How does a small helical protein grip a surface where oily and charged groups sit side by side? The site here, on a DUF1579 domain-containing protein from Actinomycetes, combines aromatic and aliphatic side chains on β-strands with loops carrying several acids. A binder has to cover the nonpolar parts without leaving polar groups stranded.

The target sequence: MTTTENPIADGRHDFDFLAGTWKVEHRKLVAMADPHCTEWVEFEGVQWMRQTLGGLGNVDNLTIEKMPDGSRYEGMSLCLFDPESGQWSIWWASTIAPGRLDPPVKGRWTGTHGVFECSDTLEGTPIEVRLDWDAFDADTARWEQSFSFDGGQTWVHNWRMSFTRISHEALAA

The starting design, a 69-residue minibinder: GLTAMDLFSMSEEEIEKRAEEVAKNGTPEERKRMKKVLKVAKIIALMNPLGEAAKKRVKFFEKLIKLFE

Co-folded model of the target and the binder:
């Protein structure tokens, strides 16, 4: 009797570092549709992640208890690994658009760096979207978003999430 | 008080009427608060720029912020 050895196990561990609970410091450009914007806003949240599907998937939840006006925000990601393509897909949902998942970004990890991309439009203008994950060590990581307004020739950084681990256990929300 | 998250469960017509009333008849404190709420709503709407419903609300909020400039 033979069993299939395959790369599925290799890809399923790409997000293992994120399991647990994290303090997340956000730095976000105020007007992301304006490539000349220089005004930033900062806020803080908590994110937890749990693996599912034997590592072929994970779910995370981001909560910001107090935006500058006192409002509370909650978002989640569903991540699924496809062993046939060797890629992850990442869907996002939040309290501002209930009952739907927006189209996913797709990408892969190379070592401790993950790159995820999609094409979209913003205010009628074609954009390319790129997300960069960096897993620095067991307790620190970074996520960054950039847009291109010129088909990927130049990129404008517009959002950073800086992760500092609180616990290895996911916080039940 | 009204928060940015509350705006996402209101119709654009309801939000516009409330913002216009505050712009016309609000105290300085009420106008400052409404402008802040609208600015935070714009930031929240772009927490997922791929969401078409949220992206449409950005232009709407920008229009209303101008009532307070």
């Amino acid at each position: 009797m033979t069993t299939t050895e395959n790369p599925i196990a290799d890809g399923r561990h790409d997000f293992d570092f994120l399991a647990g609970t994290w303090k997340v410091e956000h730095r976000k450009l105020v007007a992301m549709a304006d490539p000349h914007c220089t005004e930033w806003v900062e806020f803080e949240g908590v994110q937890w992640m749990r693996q599912t599907l034997g590592g072929l998937g994970n779910v995370d939840n981001l909560t910001i208890e107090k935006m500058p006006d006192g409002s509370r925000y909650e978002g989640m990601s569903l991540c699924l690994f496809d062993p046939e393509s060797g890629q992850w897909s990442i869907w996002w949902a939040s309290t501002i658009a209930p009952g739907r998942l927006d189209p996913p970004v797709k990408g892969r990890w190379t070592g401790t760096h993950g790159v995820f991309e999609c094409s979209d439009t913003l205010e009628g203008t074609p954009i390319e979207v790129r997300l960069d994950w960096d897993a620095f060590d067991a307790d620190t990581a970074r996520w960054e978003q950039s847009f291109s307004f010129d088909g990927g020739q130049t990129w404008v950084h517009n959002w950073r999430m800086s992760f500092t681990r609180i616990s290895h256990e996911a916080l039940a929300a | 008080g009204l928060t940015a998250m509350d705006l996402f469960s209101m119709s654009e017509e309801e939000i516009e009427k409330r913002a216009e009333e505050v712009a016309k008849n609000g105290t300085p404190e009420e106008r400052k608060r409404m402008k802040k709420v609208l600015k935070v709503a714009k930031i929240i709407a772009l927490m997922n720029p791929l969401g078409e419903a949220a992206k449409k609300r950005v232009k709407f909020f920008e229009k209303l912020i101008k009532l307070f400039e």

Every structure and outcome below is computed, with nothing measured at the bench. Mutations are always in the binder, and each design is compared with the baseline, the best design so far.

## Design 1: two leucines

What does L46G+L50R do, in helix 3 and the following loop?

Result: It ranks far better and becomes the baseline. Binder L50 lay against the target's C118 and acidic D120. Arginine instead hydrogen-bonds to the target's P103 backbone and packs on V105, plausibly suiting a spot with both polar and oily groups. G46 gives up leucine's packing on target M32, while binder residues 4 and 5 gain backbone hydrogen bonds to target S71. Neither mutation can claim the gain alone.

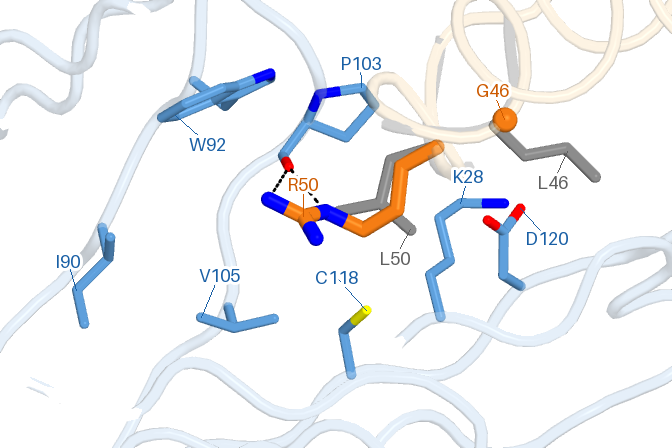
L46G+L50R near target K28, P103, V105 and D120, with old side chains gray, new ones orange and target residues blue. The close-ups each come from a single predicted structure, whose polar contacts are dashed; the text goes by what most predictions agree on, which may be fewer bonds.

## Design 2: similar side chains

How does F8Y+K42R fare, in helices 1 and 3?

Result: Predicted binding is far weaker. Binder position 8 still packs on target I96, and position 42 on target V30, so the local contacts explain little. Elsewhere, the hydrogen bonds to target S71 vanish, as does the salt bridge from binder K39 to target E39, suggesting a shifted fit.

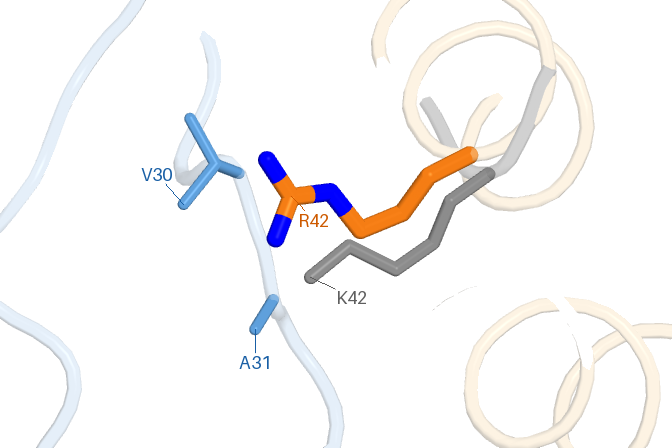
K42R beside target V30 and A31.

## Design 3: helix 1 and the loop

What happens with M5L+R50G?

Result: The design is far less likely to bind, by the model, which cannot place it reliably. In the baseline, binder M5 packs on target S71, T95 and I96. Glycine has no side chain to replace R50's hold on target P103 and V105, and may loosen the loop, though M5L could also contribute.

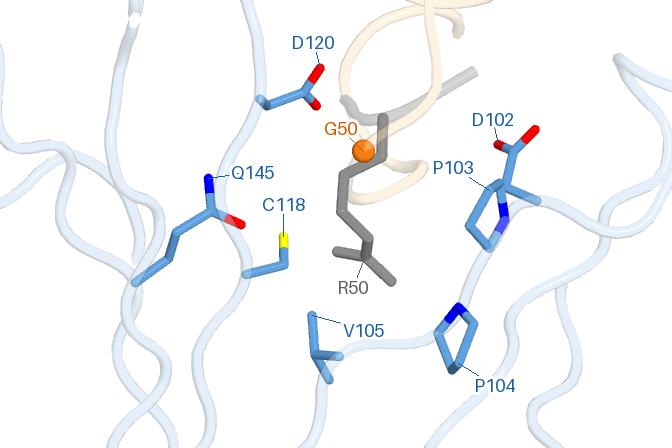
R50G with target P103, V105 and D120.

## Design 4: helices 3 and 4

Where does I43N+E62D land?

Result: It ranks far worse, with no trustworthy bound structure. Binder I43 rested on the target's V41, a nonpolar strand residue that would offer an amide little in exchange for lost water. E62D retains the negative charge that sat near target E123, so I43N is the likelier cause, though that is an inference.

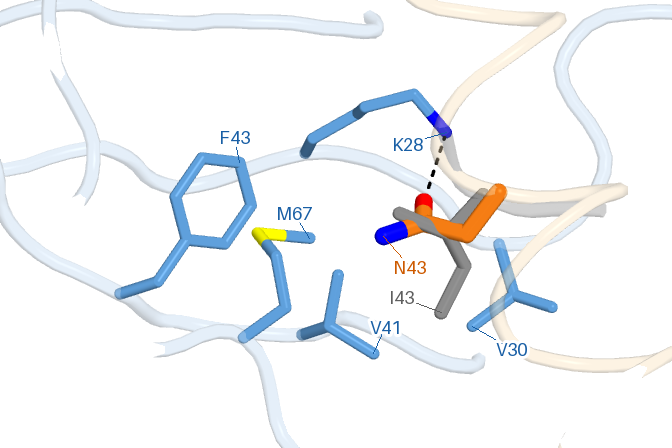
I43N among target V30, V41 and F43.

## Design 5: alanine and proline

What is the effect of A4F+P49E?

Result: The pair is predicted to diminish binding sharply, and the binder's position becomes uncertain. Binder A4 sat close enough for its backbone to hydrogen-bond with target D69 and S71, so a ring may crowd it. Replacing binder P49 removes a loop constraint and could bring an acid near target D102 and D120.

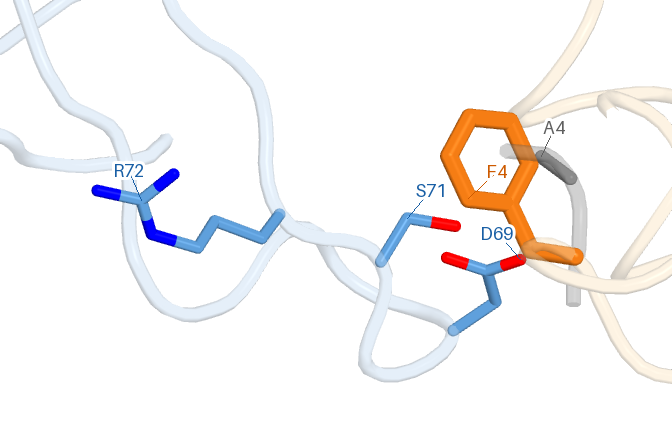
A4F laid onto the earlier design's pose, near target D69, S71 and R72.

## Design 6: across the interface

How does the model judge I44T+R50K+K55Q+K59F?

Result: It ranks far worse. Binder K50 preserves the hydrogen bond to target P103, and F59 adds packing on target A33. But T44 no longer packs on target M67, and neutral Q55 loses both the salt bridge to target D120 and the hydrogen bond to the T121 backbone. The bonds to target S71 also go. These losses may outweigh the new packing.

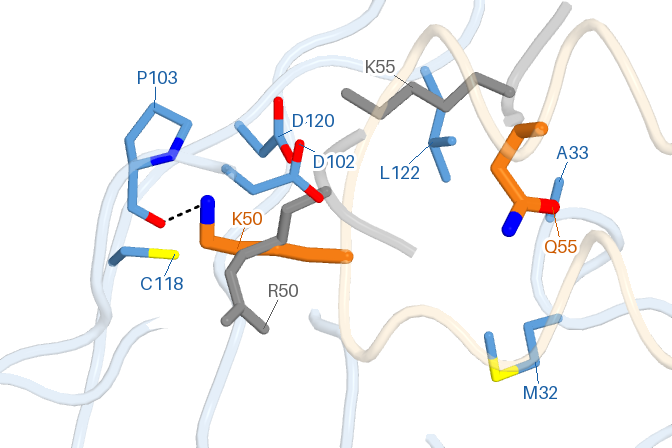
R50K and K55Q near target P103, D120 and L122.

## Design 7: within helix 4

What comes of E52D+K55F?

Result: Predicted binding is much weaker. Binder D52 hydrogen-bonds to target T121 and the backbone of E123 and G124, while F55 packs on target M32, A33, L122 and F147. Yet lysine's salt bridge to target D120 is gone again, hinting that pairing this acid matters more than covering its oily neighbors.

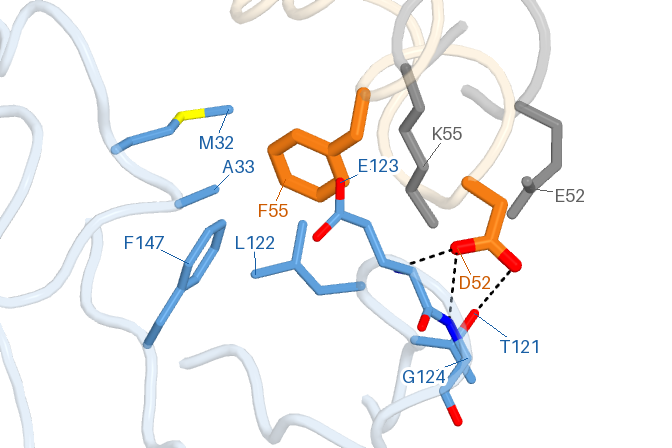
E52D+K55F with target M32, T121, L122 and F147.

## Design 8: two aromatic rings

What does the model make of M5F+I43Y?

Result: It ranks far worse, and no dependable binding arrangement emerges. Binder M5 was a flexible chain against target I96, and I43 a branched one against target V41. Rigid rings may not fit these spaces, but there are no reliable new contacts to check.

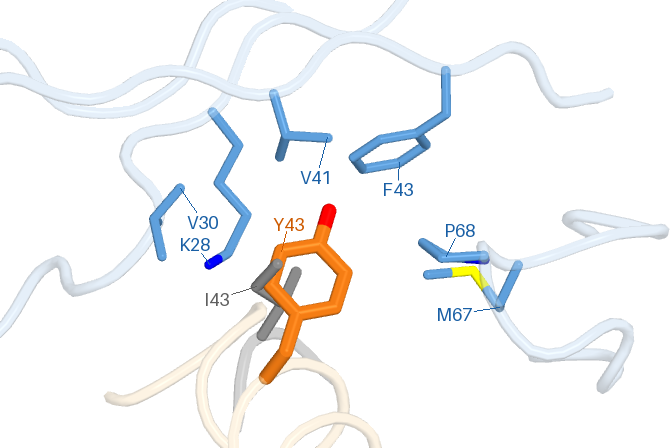
I43Y near target V30, V41 and F43.

## Design 9: mostly helix 3

How does K42N+I43A+M47D+E62K compare?

Result: By the model, it is much less likely to bind. Binder M47 packed among target K28, F43, Y73 and W159. Aspartate hydrogen-bonds to Y73, but putting a charge among aromatic rings is probably costly. Binder A43 loses its packing on target V41. New hydrogen bonds from binder N42 and A43 to target V30, and a salt bridge from K62 to target D34, do not compensate.

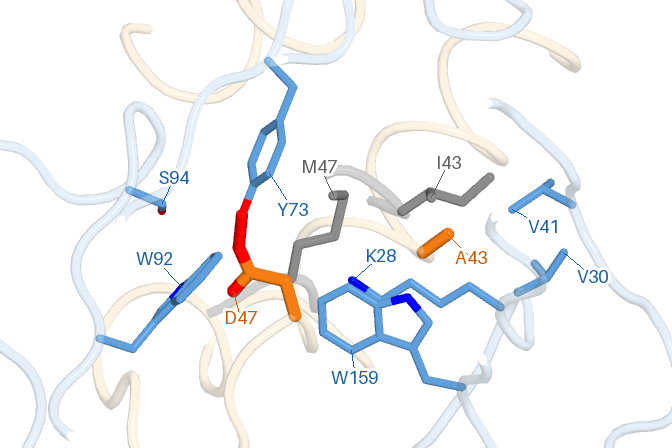
M47D and I43A with target V41, Y73, W92 and W159.

## Design 10: isoleucine and glycine

What changes with I43V+G51N?

Result: It ranks better, and both mutations enter the baseline. Binder V43 keeps the packing on target V41 and adds K28 and V30, perhaps because a smaller branched side chain seats more closely. In the loop, binder G51 reached target D102 through its backbone, whereas N51 bonds to that acid with its amide. Either could be responsible.

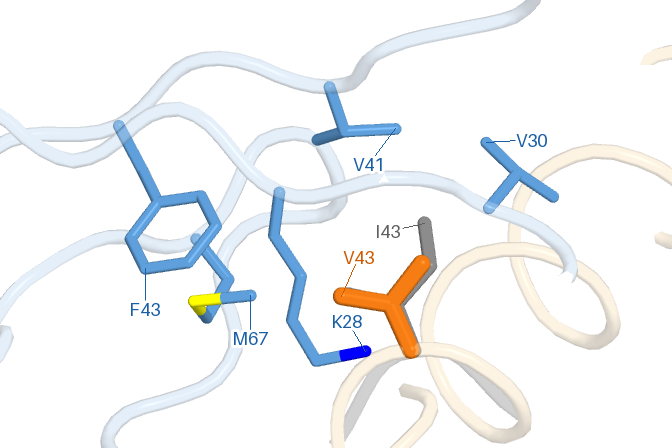
I43V among target K28, V30 and V41.

## Design 11: from helix 3 to helix 4

What follows from K42M+G46L+N48A+K55Y?

Result: These mutations are predicted to diminish binding. Binder M42 keeps its contacts with target V30 and A31, and L46 packs on target M32. However, alanine cannot make the hydrogen bonds that binder N48 formed with target Y73, S94 and D102, and Y55 packs against target D120 without balancing its charge. The lost polar partnerships are a plausible explanation.

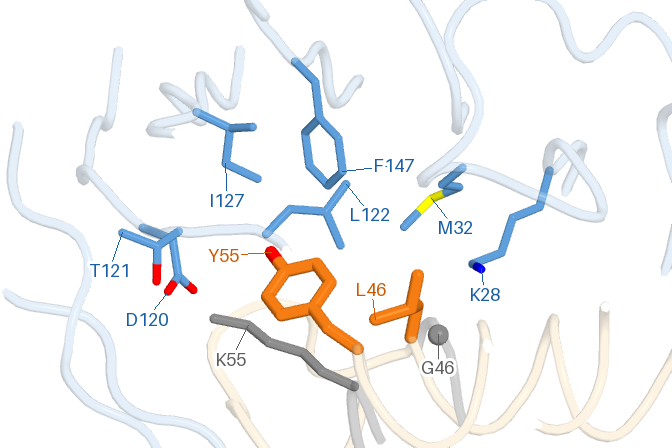
K55Y and G46L near target M32, D120, L122 and F147.

## Design 12: three neighbors and a lysine

Where does G46Y+M47W+N48Q+K59Q rank?

Result: It ranks worse. Binder Y46 reaches target M32, L122, F147 and D120, and W47 spreads onto target H26, L62 and I64. Meanwhile, Q48 loses asparagine's hydrogen bonds, Q59 loses a salt bridge to target E123, and binder R50 lets go of target P103 and V105. The added bulk may displace the loop.

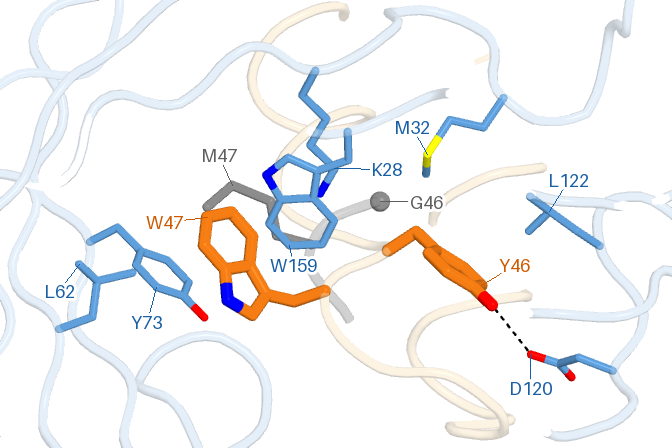
M47W and G46Y with target M32, Y73, D120 and W159.

## Design 13: two glutamines

How does K39Q+N48Q turn out?

Result: Predicted binding is weaker. Binder Q39 loses lysine's salt bridge to target E39 and its packing on V30. Binder Q48 still hydrogen-bonds to target S94 and D102, but no longer to Y73. One extra methylene may spoil the amide's geometry, although the two effects cannot be separated here.

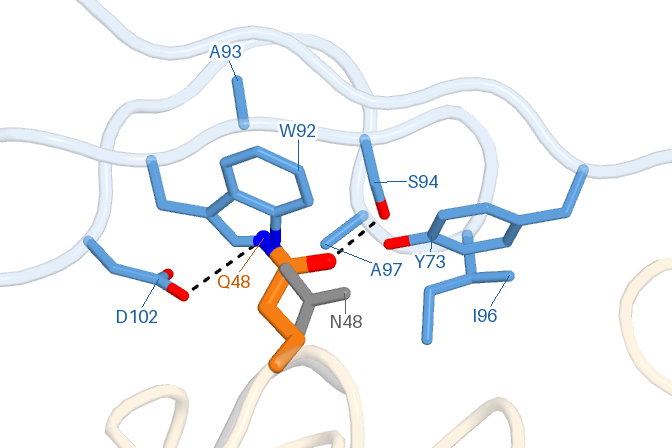
N48Q among target Y73, S94 and D102.

## Design 14: around the rim

What does M5Q+K36L+K42Q+E62R bring?

Result: The set is predicted to boost binding and becomes the baseline. Binder Q5 trades packing on target Y73 and I96 for a hydrogen bond to the R72 backbone. L36 gives up a hydrogen bond to target P68 but packs on P68 and D69, while Q42 stays on target V30 and A31. Binder R62 forms a salt bridge with target E123, where glutamate would be repelled. The credit belongs to the group.

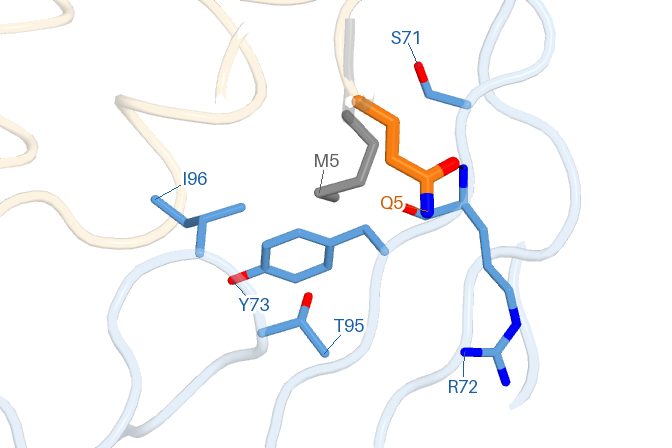
M5Q beside target S71, R72 and Y73.

## Design 15: two positions in each of two helices

What is the verdict on L36F+G46A+E52D+K55V?

Result: It ranks far worse. Binder F36 keeps leucine's contacts, A46 touches target M32, and D52 has no lasting partner. Valine at binder position 55 retains packing on target L122 but abandons the bonds to D120 and T121. That loss recurs across designs and is a reasonable suspect.

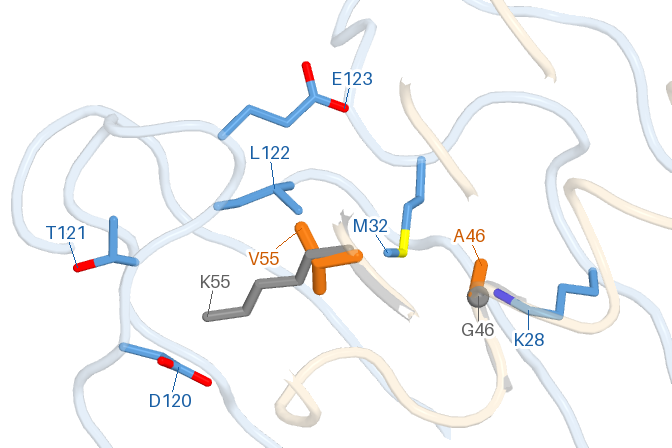
K55V and G46A near target M32, D120 and L122.

## Design 16: the N-terminus and helix 3

How does T3L+K39V perform?

Result: Predicted binding is about the same, and the baseline stays. Binder L3 packs on target G70, where threonine made only glancing contacts nearby. V39 keeps the packing on target V30 without the salt bridge to E39. That bridge may be dispensable, unless L3 offsets its loss.

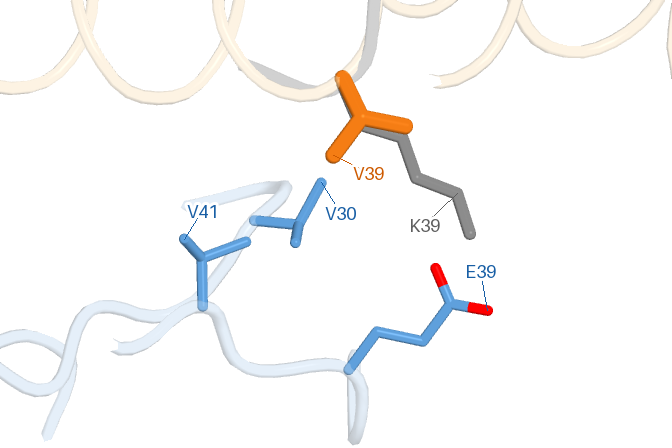
K39V with target V30, E39 and V41.

## Design 17: two tyrosines

What happens with L36Y+R50Y?

Result: The design is less likely to bind, by the model. Binder Y36 keeps its packing and adds a hydrogen bond to the target's P68 backbone. Y50 packs on target V105 and V129 and bonds to Q145, but loses the bond to P103. Removing a positive charge near target D102 and D120 may also count against it.

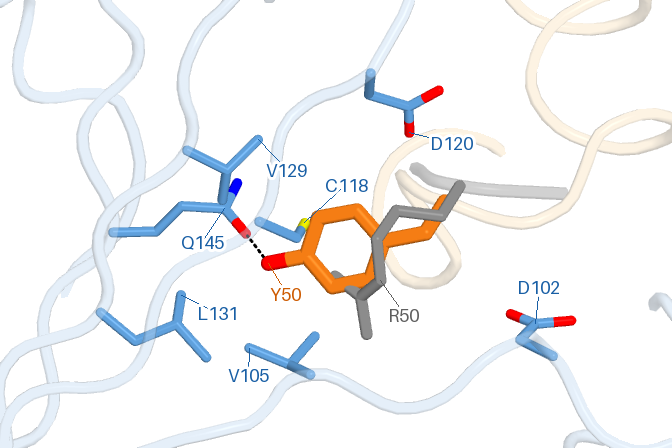
R50Y near target D102, V105, V129 and Q145.

## Design 18: helix 3 and the loop

How does V40Y+G46Y+P49N+N51K fare?

Result: Predicted binding is far weaker. Binder Y40 adds packing on target V41, and Y46 again reaches target M32, L122, F147 and D120. But N49 loses proline's packing on M32, and K51 swaps the hydrogen bond to target D102 for a place beside positively charged R100. Repulsion and a less rigid loop could both contribute.

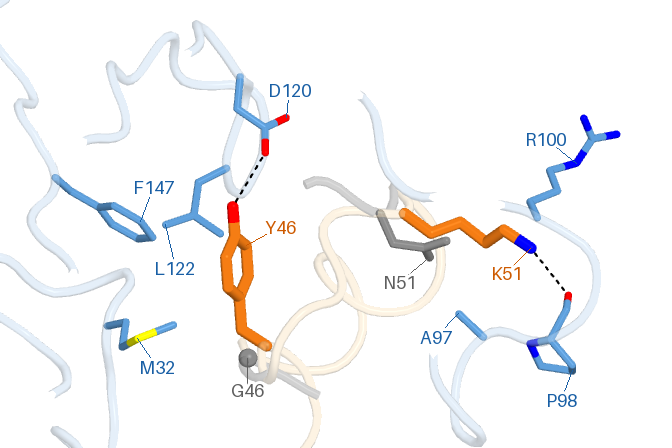
G46Y and N51K with target M32, R100, D120 and F147.

## What this target wants

The best design is design 14, which carries M5Q+K36L+K42Q+I43V+L46G+L50R+G51N+E62R. It ranks far better than the start, and the model is confident in its interface.

Its sequence: GLTAQDLFSMSEEEIEKRAEEVAKNGTPEERKRMKLVLKVAQVIAGMNPRNEAAKKRVKFFRKLIKLFE

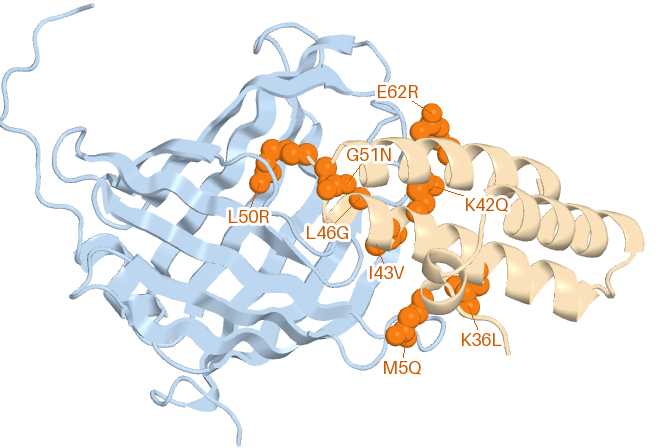
The final complex, with the target pale blue, the binder pale orange and side chains that differ from the start as orange spheres.

The predictions favor a nonpolar face on helix 3: binder L36 and V40 against the target loop around P68, a compact V43 on target V41, I44 on M67, Y73 and I96, and a flexible M47 among the aromatic rings. They also favor glycine at binder position 46, since every design that put a side chain back ranked worse.

In the following loop, the favored pattern is a rigid P49 among well-placed hydrogen bonders: binder N48 to target Y73, S94 and D102, R50 to the P103 backbone, and N51 to D102. Helix 4 supplies positive charge, with binder K55 pairing with target D120 and R62 with E123. On helix 1, a small A4 and polar Q5 meet the target backbone and side chains around S71, while binder positions 3 and 39 appear more tolerant.

The predictions disfavor polar or bulky residues at binder position 43, an acid at 47, lysine at 51, and replacing N48, R50 or K55. Because mutations always came in groups, each preference is an inference. Across these designs, extra packing repeatedly fails to make up for lost hydrogen bonds and charge pairs.